The target is a DUF721 domain-containing protein from Nitrospirota: MKTSLRVNSSDIPLNVFTQEYIANVLFGIVRSFGPDAKEINLIIDAGILSIGTDRGPLKLRKDFSRQLIHNTIKGMLSPLKGVLWLENITISSRKTHKQAAVGDRK

The starting binder is an antibody Fv: VH: QVQLVQSGAEVKKPGASVKVSCKASGFNLTELVIHWVRQAPGQRLEWMGWINFNSGKTIYDAKFQGRVTITRDTSASTAYMELSSLRSEDTAVYYCARKDADINTFDVWGQGTLVTVSS VL: DIVMTQSPDSLAVSLGERATINCKSSQSLSLSFGELSPLAWYQQKPGQPPKLLIYWASYRASGVPDRFSGSGSGTDFTLTISSLQAEDVAVYYCKQFLYPYTFGGGTKVEIK

A model of the two together, with the target as the first chain:
Amino acid sequence: MKTSLRVNSSDIPLNVFTQEYIANVLFGIVRSFGPDAKEINLIIDAGILSIGTDRGPLKLRKDFSRQLIHNTIKGMLSPLKGVLWLENITISSRKTHKQAAVGDRK
Amino acid sequence: QVQLVQSGAEVKKPGASVKVSCKASGFNLTELVIHWVRQAPGQRLEWMGWINFNSGKTIYDAKFQGRVTITRDTSASTAYMELSSLRSEDTAVYYCARKDADINTFDVWGQGTLVTVSS
Amino acid sequence: DIVMTQSPDSLAVSLGERATINCKSSQSLSLSFGELSPLAWYQQKPGQPPKLLIYWASYRASGVPDRFSGSGSGTDFTLTISSLQAEDVAVYYCKQFLYPYTFGGGTKVEIK
């Protein structure tokens, strides 16, 4: 799995472990709403979270669900160096065919 | 039914300021973010900044930093955009817009406010 | 800032024919690759605000006719009008919604 991160107009370099960690979190979140997605774009902008997938935009109708995801993302990113304020966040994660057999780590 | 209704057209001299209002109806104000976008005649749309209605927090595009001030009055459900030190290049239609969280772009627009800057 | 470049600046198309509008970003809108990009298309008629047509590169907004379709990924995006109607005469803009937001220069579509 691969992940790219942009914060406040800056691309944030991520090592392979961090890319996979973030990707697993994002795909777990999306799977909880049903789609078997291969690609996720998560955007937090002006305090508003949106999620697009290759299976369509994710409709987050419950305020609790939106806040839960928002806080999960901010908590996950807060330890990263060079991220002083989390105003505009874009996370893109995708499955690769090289990672199709990651195994059943449950 | 949601809508954004803007104040009327304005004519200004160079060096003056203009303040455009945007009244929001039918929105949940705790989730409302109002963006401001302008369009000079025959030119592309230009994003200027946003305000979160709930927190009052603002972000401005670098091109307008120092000249633009975006505010809101929660009791009036109204956002304001003020642009100072006006120049002829600021002649444009000014729009307010709401960004929808699920589609992640502007789906509701105000009718636009023409601001003309002439000597 | 991500620069959005549209082509052509204008085009004339016969009624019922296909119109194709291109939009190119100065950097990839999907940070790795992706069929789902944070890109929208707007239609604007004289004296009116923009109207949303396409979001997330390929999804039609509510009430938008099936003749409008969006495609593309990475840096290259296309709006297609499969059978041009008289009411489709307008200027079309692409917009990316990564911070900070930027619009394309527009493509004016006319009846030939």

The site is mostly strands, with hydrophobic I43 and I48 among acidic E39 and D45 and basic R6 and R94. A helix adds D63 and R66. Binder residues carry H: (heavy) or L: (light), target residues have no prefix, and each chain is numbered sequentially. All structures and outcomes come from a prediction model and its interface score, without experimental confirmation.

## Round 1

What do H:E31T and L:F97M do together?

Prediction: A gain, and both are kept. Threonine removes a negative charge beside D63, while methionine gives up a marginal contact with I43. Either could be responsible.

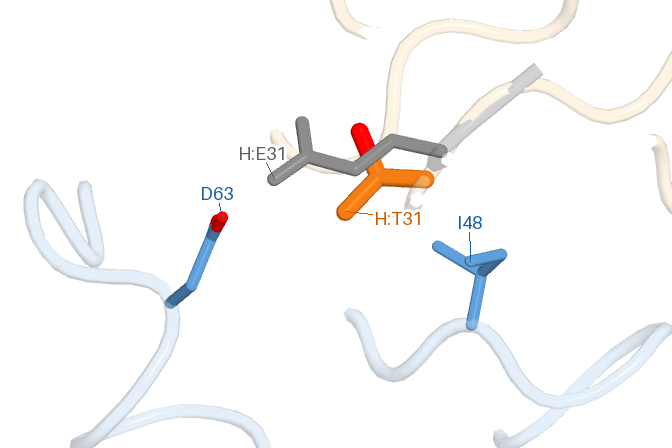
H:E31T near I48 and D63, with the old side chain gray, the new orange and target residues blue. The close-ups each come from a single predicted structure, whose polar contacts are dashed; a bond that most other predictions lack is treated as absent in the text.

## Round 2

How do H:I59V and L:L36E fare?

Prediction: A large loss, with no reliable placement of the binder. H:I59 has no steady contact to lose, whereas L:L36 lies against G52 and T53. Glutamate there may be repelled by nearby E39 and D54.

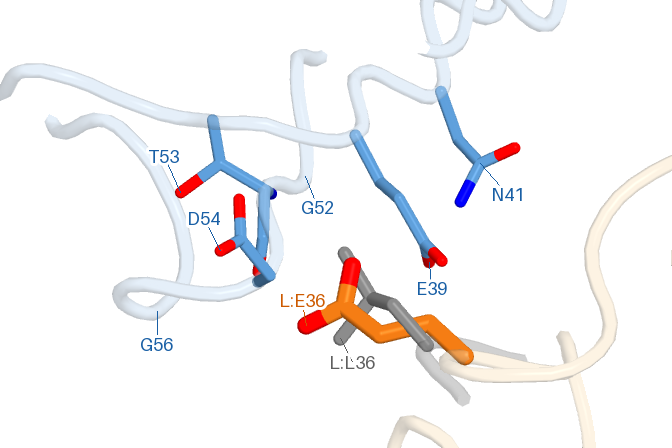
L:L36E with E39, N41, G52, T53 and D54.

## Round 3

What follows from H:K99R with L:P38F?

Prediction: The pair is far superior by the score and is carried forward. Arginine keeps lysine's salt bridge to D45 and adds hydrogen bonds to the D45 and I48 backbones. Phenylalanine covers N41, I43 and T90, where proline only grazes I43. Both arginine's branched hydrogen-bonding group and the ring's broad surface plausibly help.

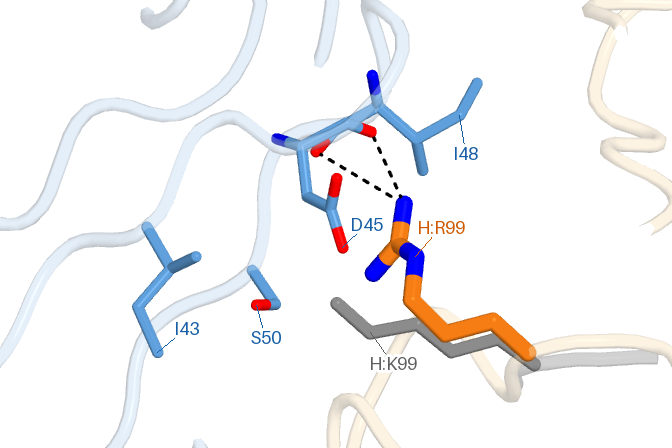
H:K99R with I43, D45, I48 and S50.

## Round 4

Do H:I59Y and L:L98D change the picture?

Prediction: They roughly tie with the best design so far and are dropped. Tyrosine loosens the contact with E87, and aspartate replaces packing against R6 with a salt bridge. A new charge pair need not bring a net gain.

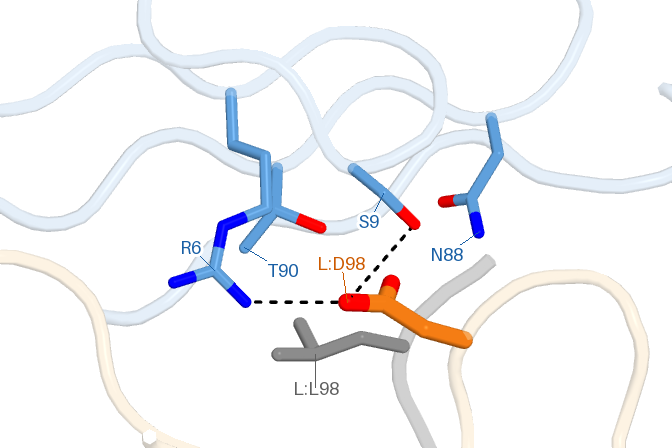
L:L98D with R6, S9, N88 and T90.

## Round 5

What about H:D102Y, L:Y99S and L:Y101Q?

Prediction: A large loss. H:Y102 lies along P57, L58 and K59 but forfeits the R66 salt bridge. Serine loses the ring's packing with N8 and N88, and glutamine loses the hydrogen bond to D45. Their costs cannot be separated.

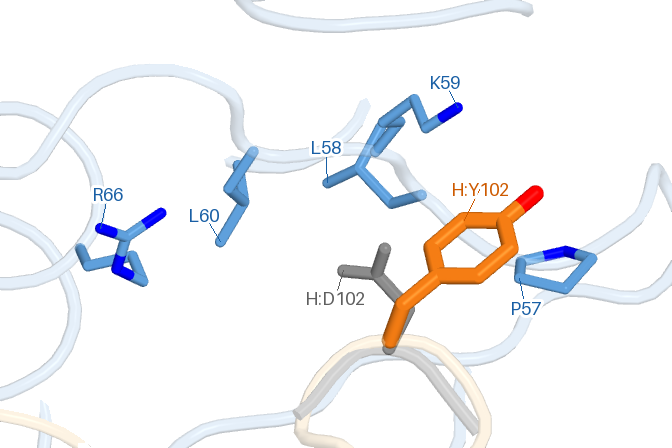
H:D102Y with P57, L58, K59 and R66.

## Round 6

Where do L:Y59P and L:L98F lead?

Prediction: To no real change, so neither stays. Proline gives up contact with G56 and a hydrogen bond to the D54 backbone, while phenylalanine keeps R6 and reaches T90. The effects may cancel.

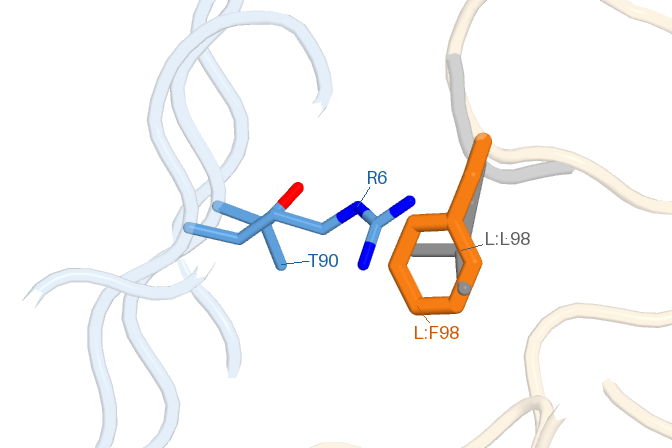
L:L98F with R6 and T90.

## Round 7

How does the design respond to L:L36K, L:Y59T and L:Y99S?

Prediction: It is far inferior by the score, and its placement is uncertain. The replaced residues contact E39, D54 and G56, and R6, N8 and N88, so several light-chain footholds may be disturbed at once.

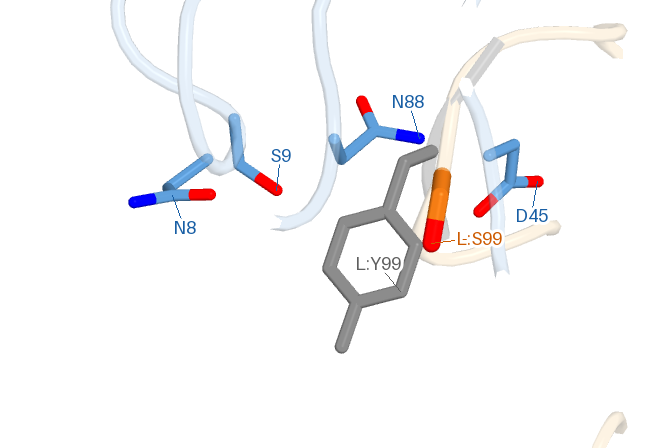
L:Y99S with N8, S9, D45 and N88.

## Round 8

What happens with H:T31I and H:A101P?

Prediction: The result is about level, and the pair is set aside. Isoleucine settles against I48, which threonine only brushes. Proline, like alanine, stays at the fringe of I48, L49, S50 and R66.

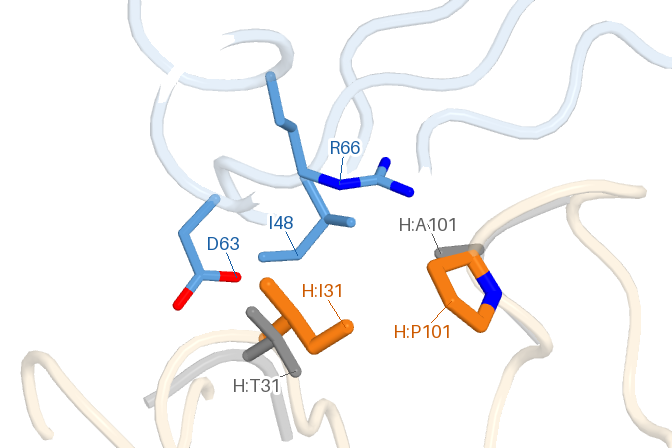
H:A101P and H:T31I with I48, D63 and R66.

## Round 9

How do H:R99G, L:E35M and L:L98I compare?

Prediction: They bring a loss. Glycine removes the salt bridge and hydrogen bonds around D45, the likeliest cause. Methionine keeps the backbone hydrogen bond to E39 while removing a like charge, and isoleucine still meets R6.

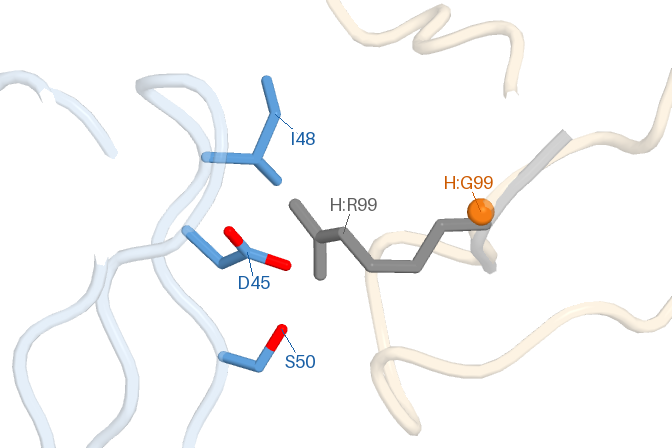
H:R99G with D45, I48 and S50.

## Round 10

What if H:A101P comes with L:Y99L?

Prediction: This pair is inferior by the score. Proline's backbone gains a hydrogen bond to R66. Leucine rests against D45 and N88 but lacks tyrosine's N8 contact and backbone bond to R6. Since proline is tolerated in round 8, suspicion falls on leucine.

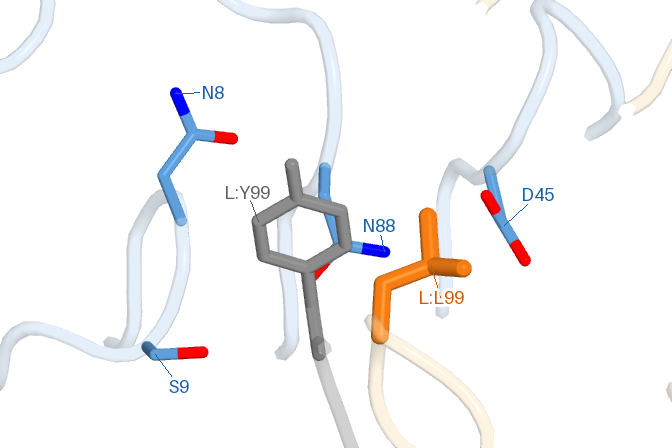
L:Y99L with N8, S9, D45 and N88.

## Round 11

And H:A101P with L:F33A and L:L36M?

Prediction: A gain, and all three join the best design so far. Proline again bonds to R66 through its backbone. Alanine keeps phenylalanine's contacts with K2, T3 and S4 and adds a backbone hydrogen bond to R94, suggesting the ring is dispensable. Methionine, flexible and uncharged, adds packing against E39, T53 and D54. No single substitution can claim the credit.

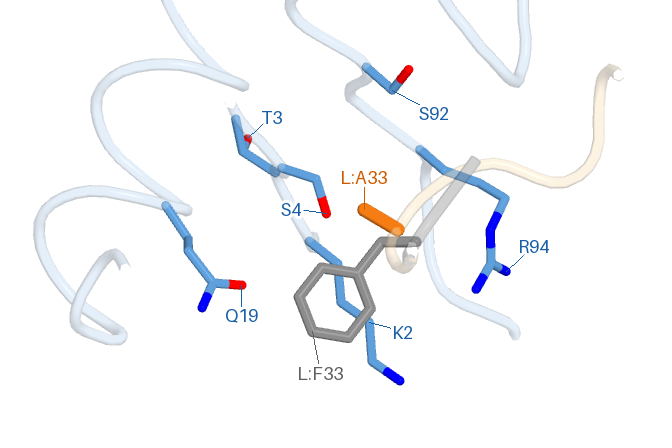
L:F33A with K2, T3, S4 and R94.

## Round 12

What do H:I103T and L:Y101R bring?

Prediction: Essentially no change, and neither is kept. Threonine meets P57 as isoleucine does. Arginine trades tyrosine's hydrogen bond and packing at D45 for a salt bridge, apparently an even exchange.

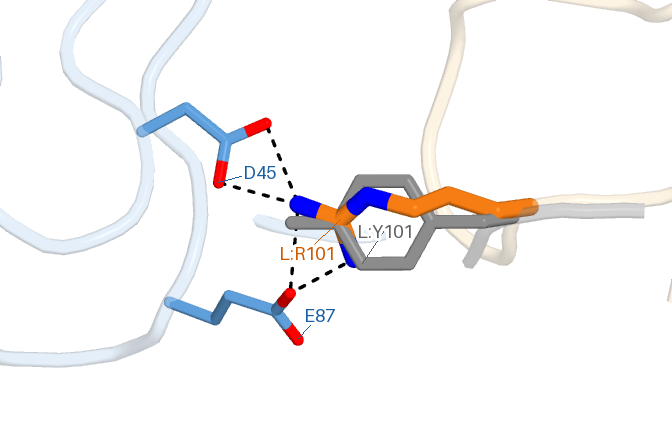
L:Y101R with D45 and E87.

## Round 13

How do H:V33F, H:D102E and L:Y55V turn out?

Prediction: As a loss. Phenylalanine keeps the A46 and I48 contacts, and valine loses only a glancing one with P57. Glutamate preserves the charge but loses the R66 salt bridge, and H:T31 and H:P101 also let go of R66. Side-chain length may matter here.

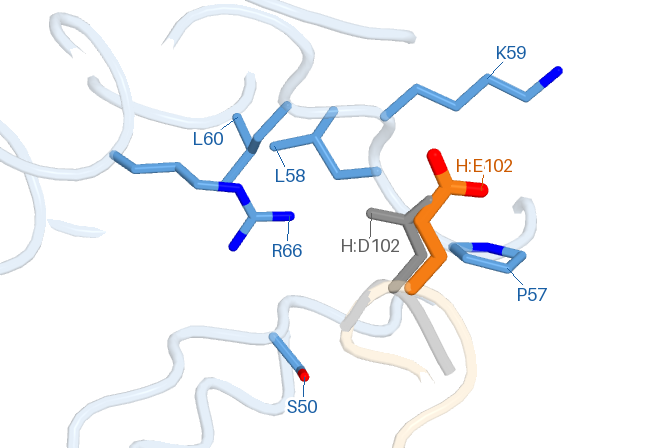
H:D102E with S50, P57, K59 and R66.

## Round 14

What is the effect of H:T31E with H:N54K?

Prediction: A near tie, so neither is adopted. H:54 stays clear of the target, while glutamate swaps packing against I48 and R66 for a salt bridge to R66. The glutamate removed in round 1 thus seems acceptable in this setting.

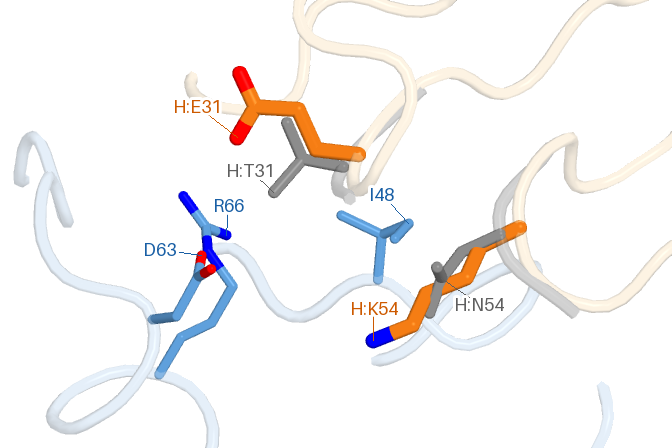
H:T31E and H:N54K with I48, D63 and R66.

## Round 15

Where do L:L31I, L:Y55D and L:Y101N leave the design?

Prediction: Inferior by the score. Isoleucine loses L5, aspartate loses a faint P57 contact, and the short asparagine no longer reaches D45. H:R99 also loses its bond to the D45 backbone, so reduced contact there is a plausible cause.

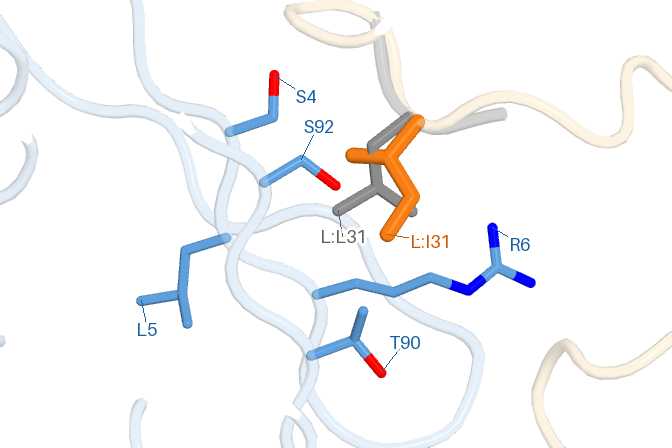
L:L31I with S4, L5, R6, T90 and S92.

## Round 16

What comes of H:R99N and L:A33E?

Prediction: Little difference, and neither is retained. Asparagine hardly reaches D45, giving up arginine's salt bridge. Glutamate exchanges alanine's packing and backbone bonds for salt bridges to K2 and R94, which may compensate.

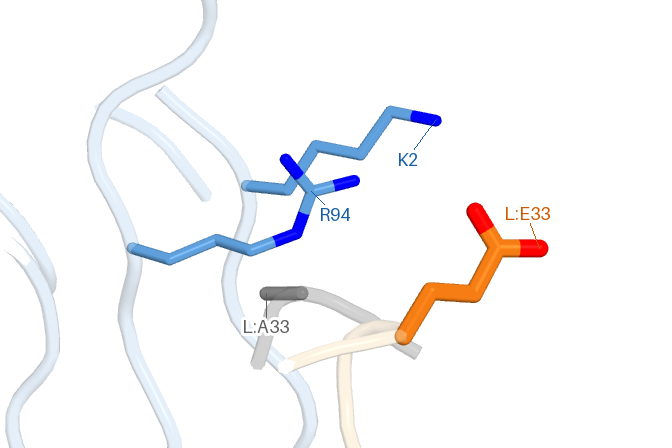
L:A33E with K2 and R94, the old binder overlaid on the new pose.

## Round 17

How do H:T31D and H:I59T perform?

Prediction: They are on a par with the best design so far, which stands. Aspartate keeps the I48 contact but loses R66, and H:T59 adds a hydrogen bond to E87 while preserving the packing there.

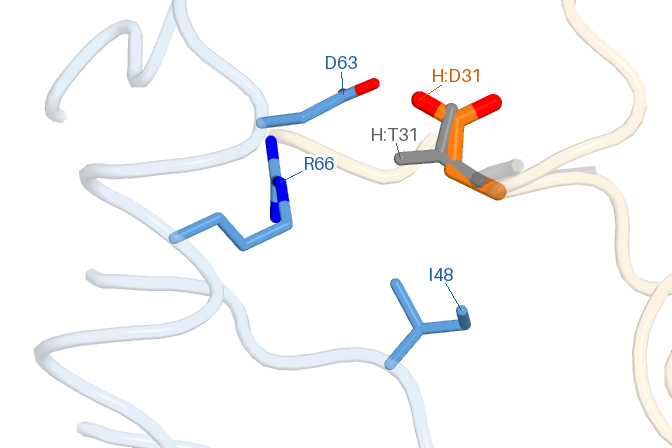
H:T31D with I48, D63 and R66.

## The resulting design

The overall best, from round 11, carries H:E31T, H:K99R, H:A101P, L:F33A, L:L36M, L:P38F and L:F97M. It shows a large predicted gain over the start and a confidently modelled interface.

Its sequence is: VH: QVQLVQSGAEVKKPGASVKVSCKASGFNLTTLVIHWVRQAPGQRLEWMGWINFNSGKTIYDAKFQGRVTITRDTSASTAYMELSSLRSEDTAVYYCARRDPDINTFDVWGQGTLVTVSS VL: DIVMTQSPDSLAVSLGERATINCKSSQSLSLSAGEMSFLAWYQQKPGQPPKLLIYWASYRASGVPDRFSGSGSGTDFTLTISSLQAEDVAVYYCKQMLYPYTFGGGTKVEIK

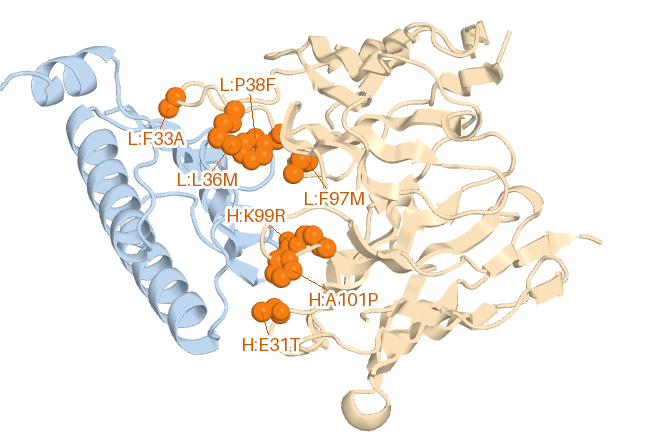
The final complex, with the target pale blue, the binder pale orange and substituted side chains as orange spheres.

## What this target wants

Because substitutions always come in groups, preferences at single positions are inferences. At the centre, the predictions favor an aromatic ring at L:38 over N41, I43 and T90, and long hydrogen-bond donors around D45: arginine at H:99 and tyrosine or arginine at L:101. Further out, they favor aspartate at H:102 for R66, tyrosine at L:99 for N8 and N88, and an uncharged side chain such as methionine at L:36. Alanine suffices at L:33, while H:31 and L:98 tolerate varied chemistry.

The predictions disfavor designs that put either charge at L:36, shrink L:Y99, replace H:D102, or give up D45 contacts without gaining others in return.